User: What is the target, and where does the nanobody sit on it?

Advisor: It is ferrous iron transport protein A from Leptospira. The site spans helical residues D29 to E37, the nearby E21 to R24 stretch, and loops bearing F41, P42 and N63. All structures and binding changes here are computed, not measured in a lab.

User: Here are the sequences, numbered sequentially rather than by an antibody scheme.

Target: MSKEFFVLSELPKDARGEIIEMKRESISDSFITELLELGLFPGANFKVLDKIESLGKMIVLTNGTKIGLRLLDCRFISVKVLEVDHS

Starting nanobody: QVQLQESGGGLVQPGGSLRLSCAASGSIPSKYFMGWYRQAPGKQREPVAISKLTRGPFYAEPVKGRFTISRDNAQNKVYLQMNSLKPEDTAVYYCWLFLVKDYDESWGQGTQVTVSS

Each round makes substitutions in the template, the best nanobody so far. What does L53→F do in CDR2, where the backbone hydrogen-bonds to target E37?

Advisor: Computed binding holds steady, so the template stays. F53 keeps the bond, which needs no particular side chain, and binder F33 gains contact with target T33.

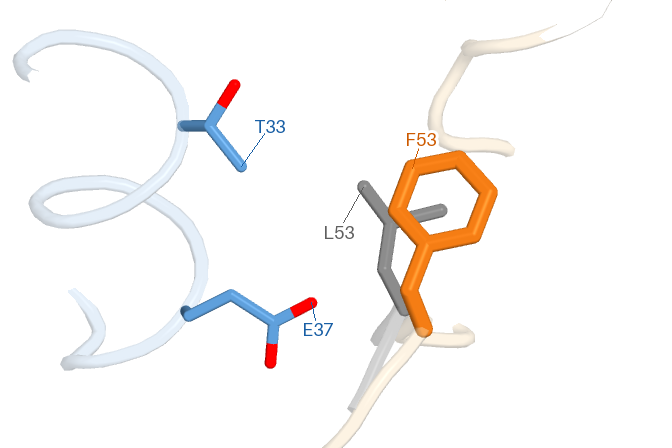
L53→F near target T33 and E37, with the old side chain gray, the new one orange and target residues blue. The close-ups each come from a single predicted structure, whose polar contacts are dashed; the text follows the consensus of the predictions, so the two can differ.

User: What about L53→Y, Y59→N and W96→M? L53 bonds to target E37, while Y59 in CDR2 and W96 in CDR3 only graze target N63 and P42, respectively.

Advisor: Computed binding goes down, and the set is dropped. No reliable pose emerges, so contacts cannot identify the cause.

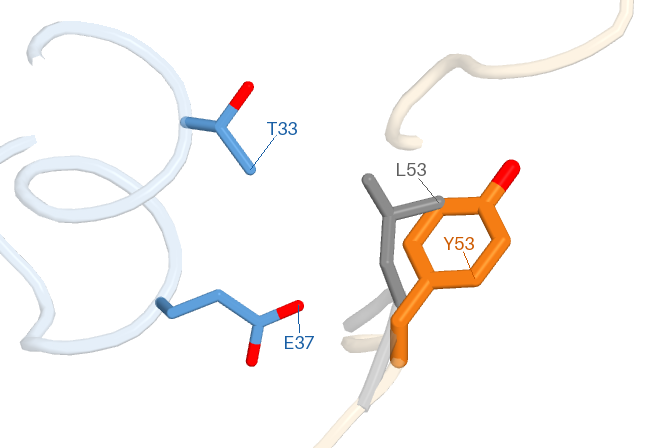
L53→Y beside target T33 and E37.

User: Next come T54→I and F58→E in CDR2, with F98→L in CDR3. T54 hydrogen-bonds to target E37, F58 lies against target F41 and N63, and F98 against target I32 and L36.

Advisor: Computed binding is about the same, leaving the template alone. I54 keeps the backbone bond and rests on target E37. E58 hydrogen-bonds to target N63 but leaves F41, and L98 touches target L36 and P42. Binder K64 and Y103 lose hydrogen bonds, so gains and losses may cancel.

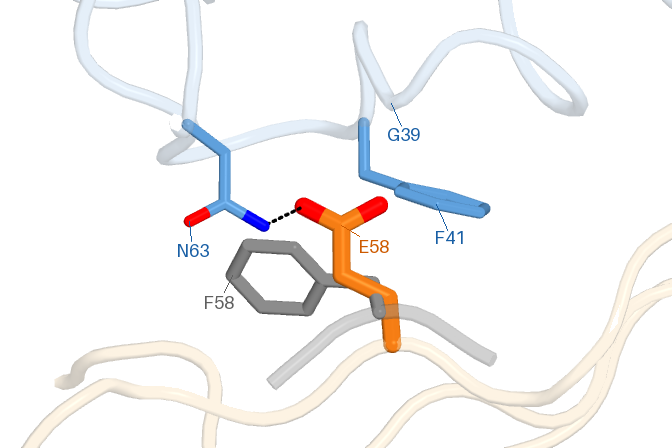
F58→E with target G39, F41 and N63.

User: And I50→M, R55→Y and Y103→H? In CDR2, I50 touches target F41, and R55 contacts target E37 and forms a salt bridge with E34. CDR3's Y103 covers target E21, M22, R24 and I32.

Advisor: There is no real change in computed binding, and none is kept. M50 still meets target F41, and Y55 holds target E37 without the salt bridge, suggesting that charge pair is dispensable. H103 covers less surface but hydrogen-bonds to target R24 and D29, perhaps compensating.

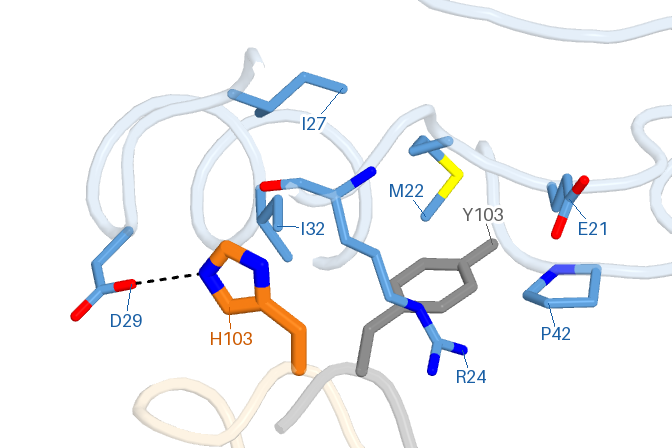
Y103→H among target E21, M22, R24, D29 and I32.

User: How do K52→F, R55→L and F58→Q fare in CDR2? K52 lies against target E37 and hydrogen-bonds to its backbone. R55 engages target E34 and E37, and F58 target F41 and N63.

Advisor: Computed binding goes down sharply, and they are discarded. The pose is uncertain. Removing two positive charges beside an acidic helix is a plausible cause, though no substitution is isolated.

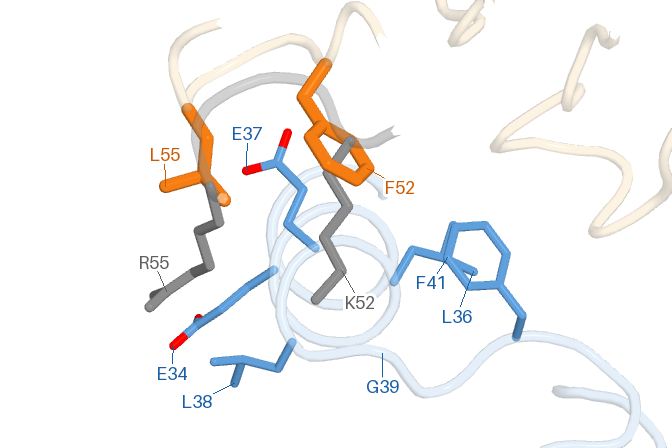
K52→F and R55→L near target E34, E37 and F41.

User: What about W96→Y alone, where the tryptophan just brushes target P42?

Advisor: Down goes computed binding, so W96 stays. There is no dependable pose, and such a slight original contact does not explain the loss.

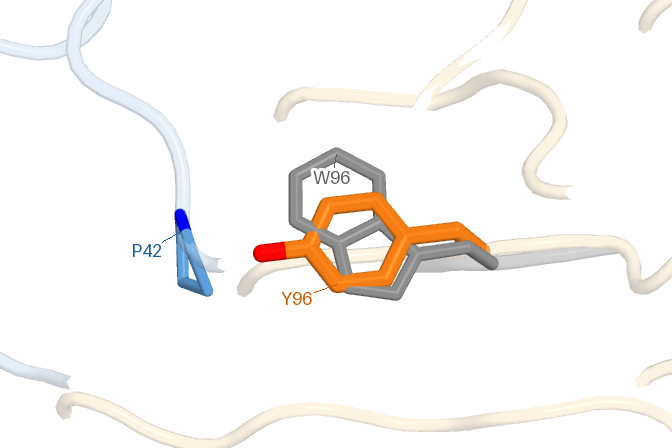
W96→Y beside target P42.

User: In CDR3, K101 hardly reaches target D29. What does K101→R do?

Advisor: Computed binding stays level, and the template stands. R101 makes a backbone hydrogen bond with target R24, but keeping the positive charge yields no salt bridge to target D29.

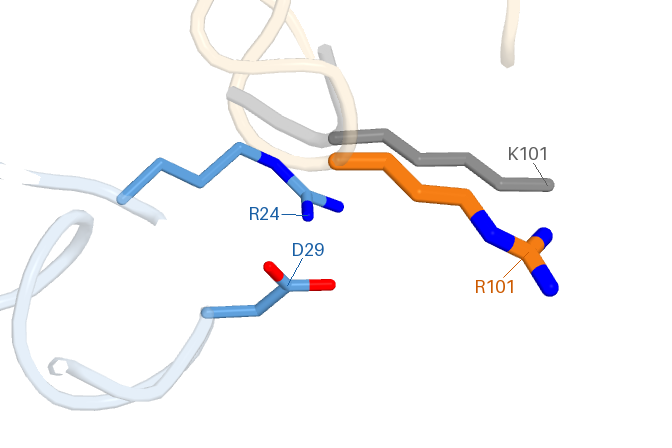
K101→R with target R24 and D29.

User: Consider K52→R, F58→A and Y103→F. K52 bonds to target E37, F58 rests on target F41 and N63, and Y103 spans target E21 to I32, hydrogen-bonding to M22's backbone.

Advisor: They send computed binding far down and are rejected. No trustworthy pose remains. Arginine preserves the charge, so lysine's shape may matter, but losing the ring at 58 or the hydroxyl at 103 could also be responsible.

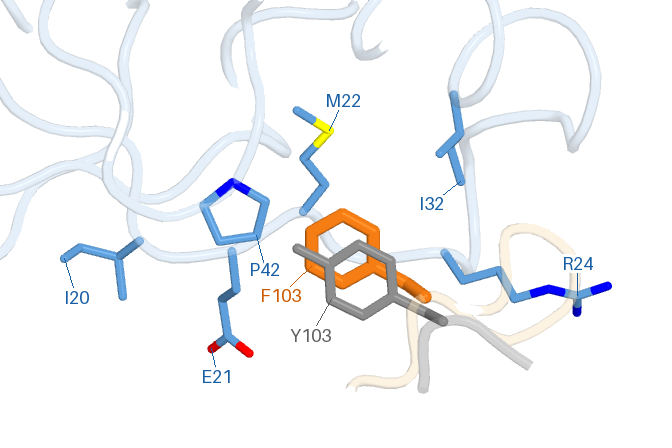
Y103→F among target E21, M22, R24 and I32.

User: And K101→H, replacing that lysine at the edge of target D29?

Advisor: Computed binding is essentially unchanged, so it is not adopted. H101 rests against target D29 and hydrogen-bonds to it, but an exposed bond like this may only replace bonds to water.

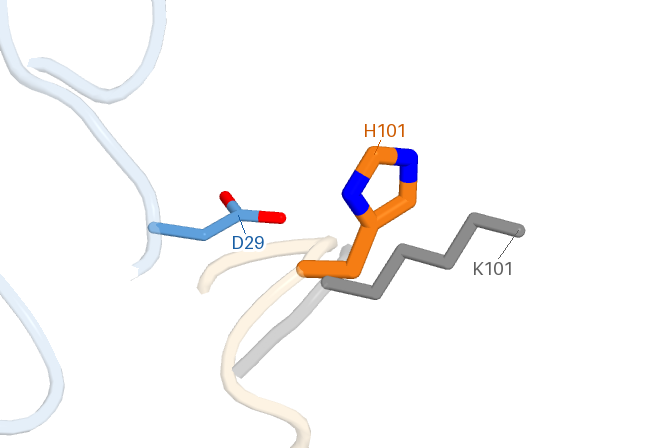
K101→H beside target D29.

User: What happens with F33→N, L53→E and Y59→F? CDR1's F33 sits on target L36 and E37, L53's backbone bonds to target E37, and Y59 skims target N63.

Advisor: Computed binding goes down a long way, and the template is retained. With no settled pose, reasons are tentative: N33 removes a hydrophobic cover from target L36, and E53 puts negative charge near target E37.

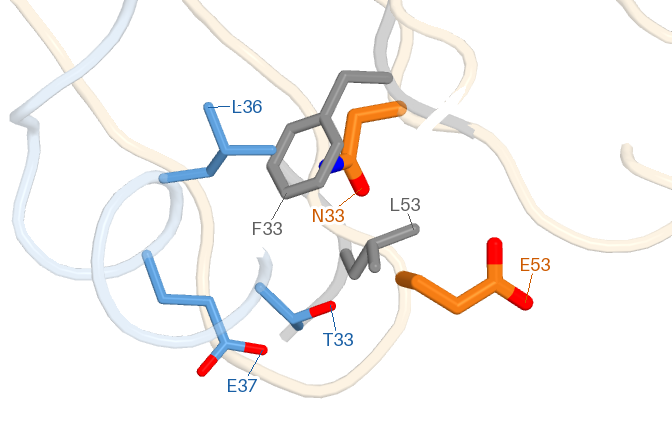
F33→N and L53→E near target T33, L36 and E37.

User: How about T54→R, K101→H and D102→G? T54 hydrogen-bonds to target E37, while K101 and its CDR3 neighbor D102 lightly touch target D29 and R24, respectively.

Advisor: Computed binding goes up, and all three enter the template. R54 forms a salt bridge with target E34 and lies along E37, keeping the backbone bond. H101 hydrogen-bonds to target D29, and G102's backbone to target R24. Since H101 alone makes no difference, the gain probably involves arginine suiting the acidic helix, glycine freeing the loop, or both.

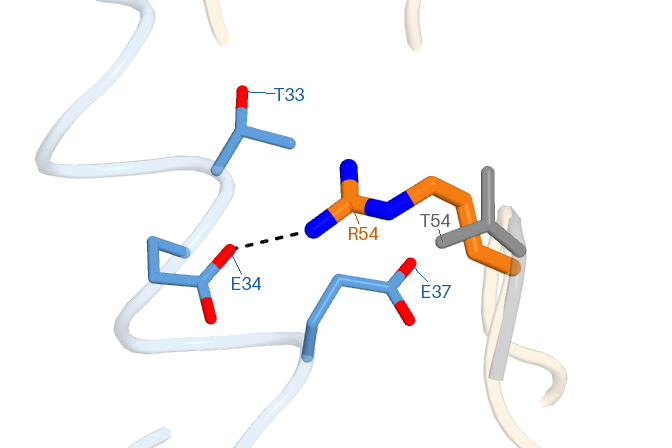
T54→R with target T33, E34 and E37.

User: Next are I50→L, F58→Y and W96→S. I50 contacts target F41, F58 contacts target F41 and N63, and W96 now rests on target P42.

Advisor: Computed binding hardly moves, and they are set aside. L50 and Y58 preserve the old contacts. S96 loses hold of the target, while binder F98 shifts from target I32 and L36 to P42, perhaps filling in. Tryptophan at 96 therefore seems dispensable in this combination.

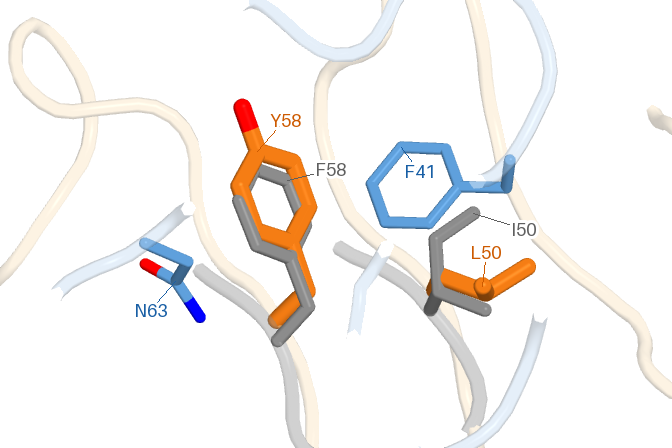
F58→Y and I50→L beside target F41 and N63.

User: What of F33→I, L53→K and F98→W? F33 covers target T33, L36 and E37, L53 bonds to target E37, and F98 meets target I32 and L36.

Advisor: A steep drop in computed binding rules them out. The nanobody has no convincing pose. Positions 33 and 98 both face target L36, so a branched side chain at one and a bulkier ring at the other may spoil the fit.

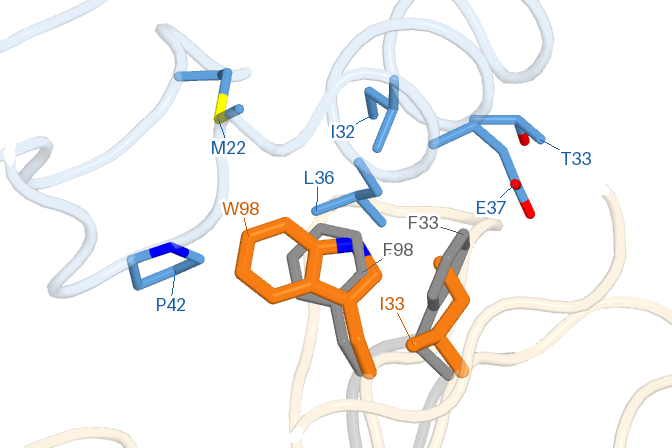
F98→W and F33→I near target I32, T33, L36 and E37.

User: And F58→Y, Y59→N and D104→E? F58 lies on target F41 and N63, Y59 grazes target N63, and CDR3's D104 has no lasting contact.

Advisor: Up goes computed binding, making this the template. Y58 keeps both contacts, N59's backbone hydrogen-bonds to target N63, and E104 remains uninvolved. Binder F33 and K52 now reach target F41, while binder P47 leaves it and H101 loosens against target D29. Better seating around target F41 may explain the gain, but no substitution can claim it alone.

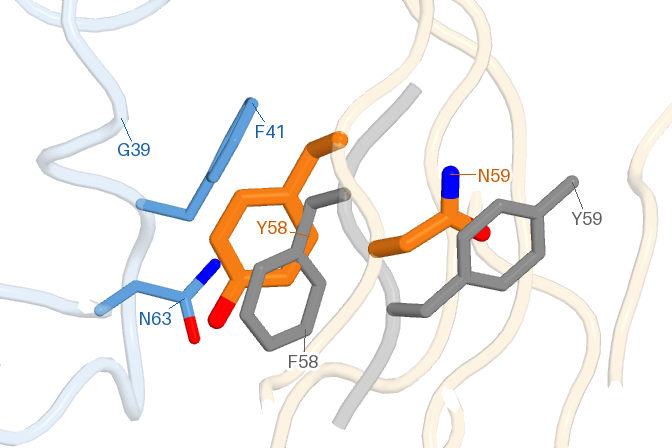
F58→Y and Y59→N with target G39, F41 and N63.

User: What does F98→L do by itself, removing the ring that lies against target I32 and L36?

Advisor: Computed binding goes up, and L98 joins the template. Leucine only brushes target L36 and P42, but binder W96 and E105 settle onto target P42, and H101 onto target D29. The smaller side chain may let CDR3 sit closer, outweighing the loss of R55's salt bridge and Y103's bond to target M22. Its earlier appearance brought no gain, but had different companions.

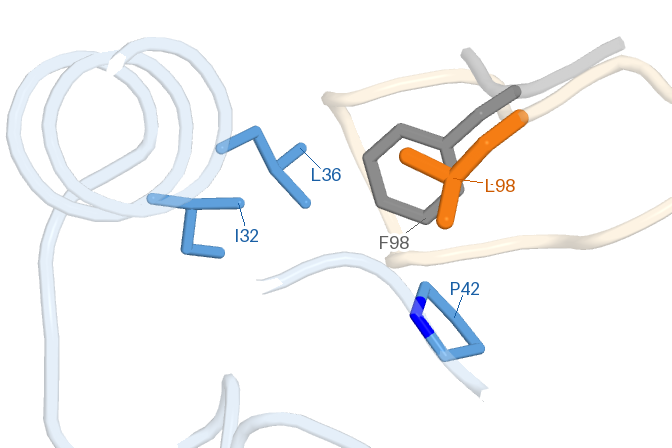
F98→L among target I32, L36 and P42.

User: And N59→H, where the asparagine's backbone bonds to target N63?

Advisor: Computed binding is much as before, so N59 remains. H59 has no stable target contact, and binder F33 and K52 leave target F41. Framework Q44 bonds to target K80 and framework P47 returns to target F41, possibly offsetting those losses.

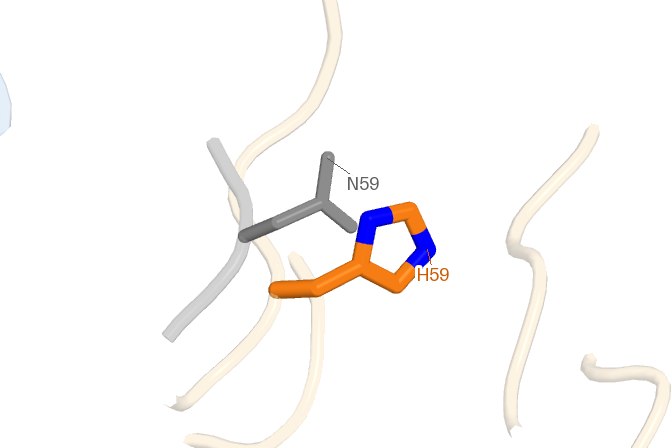
N59→H, with no target residue close enough to draw.

User: How do I50→V, L53→Y and L98→V fare? I50 touches target F41, L53 bonds to target E37, and L98 lightly meets target L36 and P42.

Advisor: Computed binding goes down, and the template is unchanged. V50 still touches target F41, Y53 keeps the backbone bond, and V98 rests on target L36. Binder F33 and K52 lose target F41, but that also happens harmlessly with H59, so the contacts leave this decline unexplained.

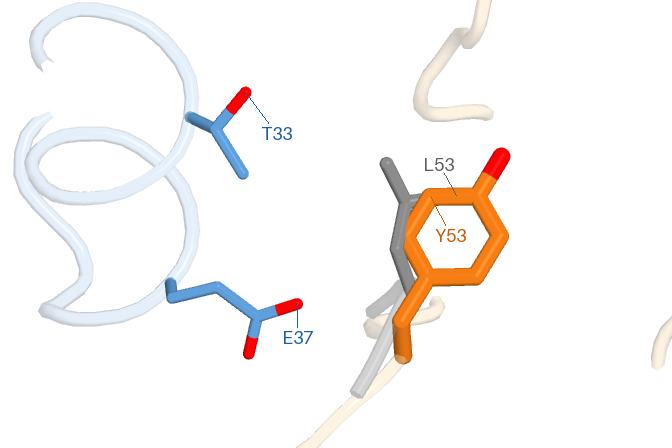
L53→Y next to target T33 and E37.

User: What about F33→L, I50→V and R55→F? F33 spans target T33, L36, E37 and F41, I50 meets target F41, and R55 lies on target E37 with a backbone bond.

Advisor: Computed binding goes down heavily, so none is kept. L33 reaches only target L36, V50 retains target F41, and F55 touches target E37 without the bond. Binder E61 also loses its bond to target N63. A weakened hold on the helix is the likely cause.

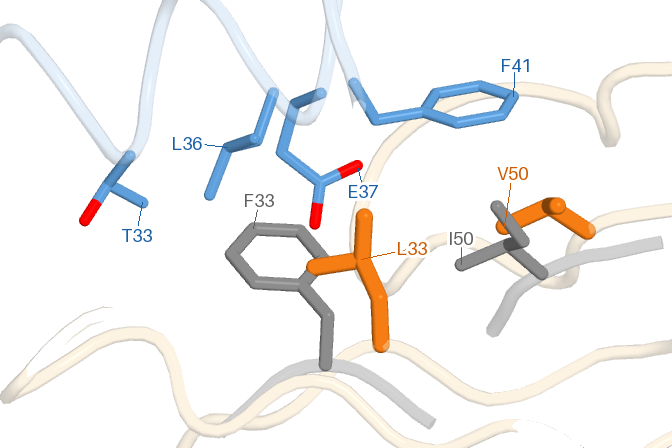
F33→L and I50→V with target T33, L36, E37 and F41.

User: Which design is best overall, and what does this target want?

Advisor: The best carries T54→R, F58→Y, Y59→N, F98→L, K101→H, D102→G and D104→E. Its computed binding is far above the start's, with a confidently predicted interface.

Final nanobody: QVQLQESGGGLVQPGGSLRLSCAASGSIPSKYFMGWYRQAPGKQREPVAISKLRRGPYNAEPVKGRFTISRDNAQNKVYLQMNSLKPEDTAVYYCWLLLVHGYEESWGQGTQVTVSS

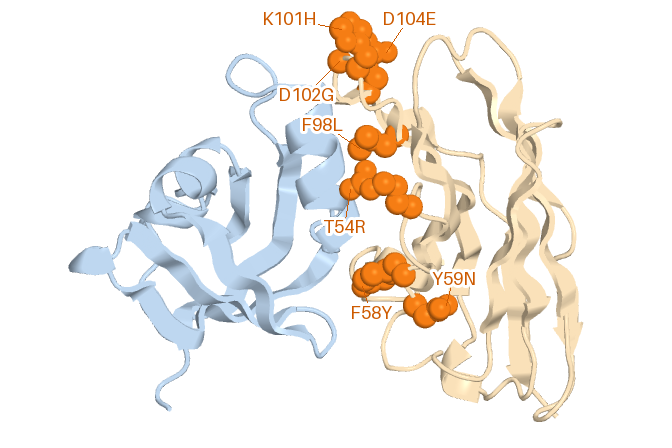
The whole final complex, with the target pale blue, the binder pale orange and side chains that differ from the start as orange spheres.

The predictions favor F33's aromatic ring against the target helix, and K52 followed by backbone bonds from positions 53 to 55 to target E37. Arginines at 54 and 55 suit this acidic patch, although neither ends with a salt bridge.

Around target F41, P42 and N63, they favor a medium hydrophobic side chain at binder position 50, tyrosine at 58, tryptophan at 96 and framework Y37's hydrogen bond to P42. In CDR3, they favor leucine over phenylalanine at 98, with V100, H101, G102 and Y103 covering target E21, M22, R24, D29 and I32.

They disfavor W96→Y and every combination replacing F33 or K52, though neither of those two is changed alone. Sets with tyrosine or a charge at 53, or valine at 50, also lower computed binding, with the same uncertainty about blame.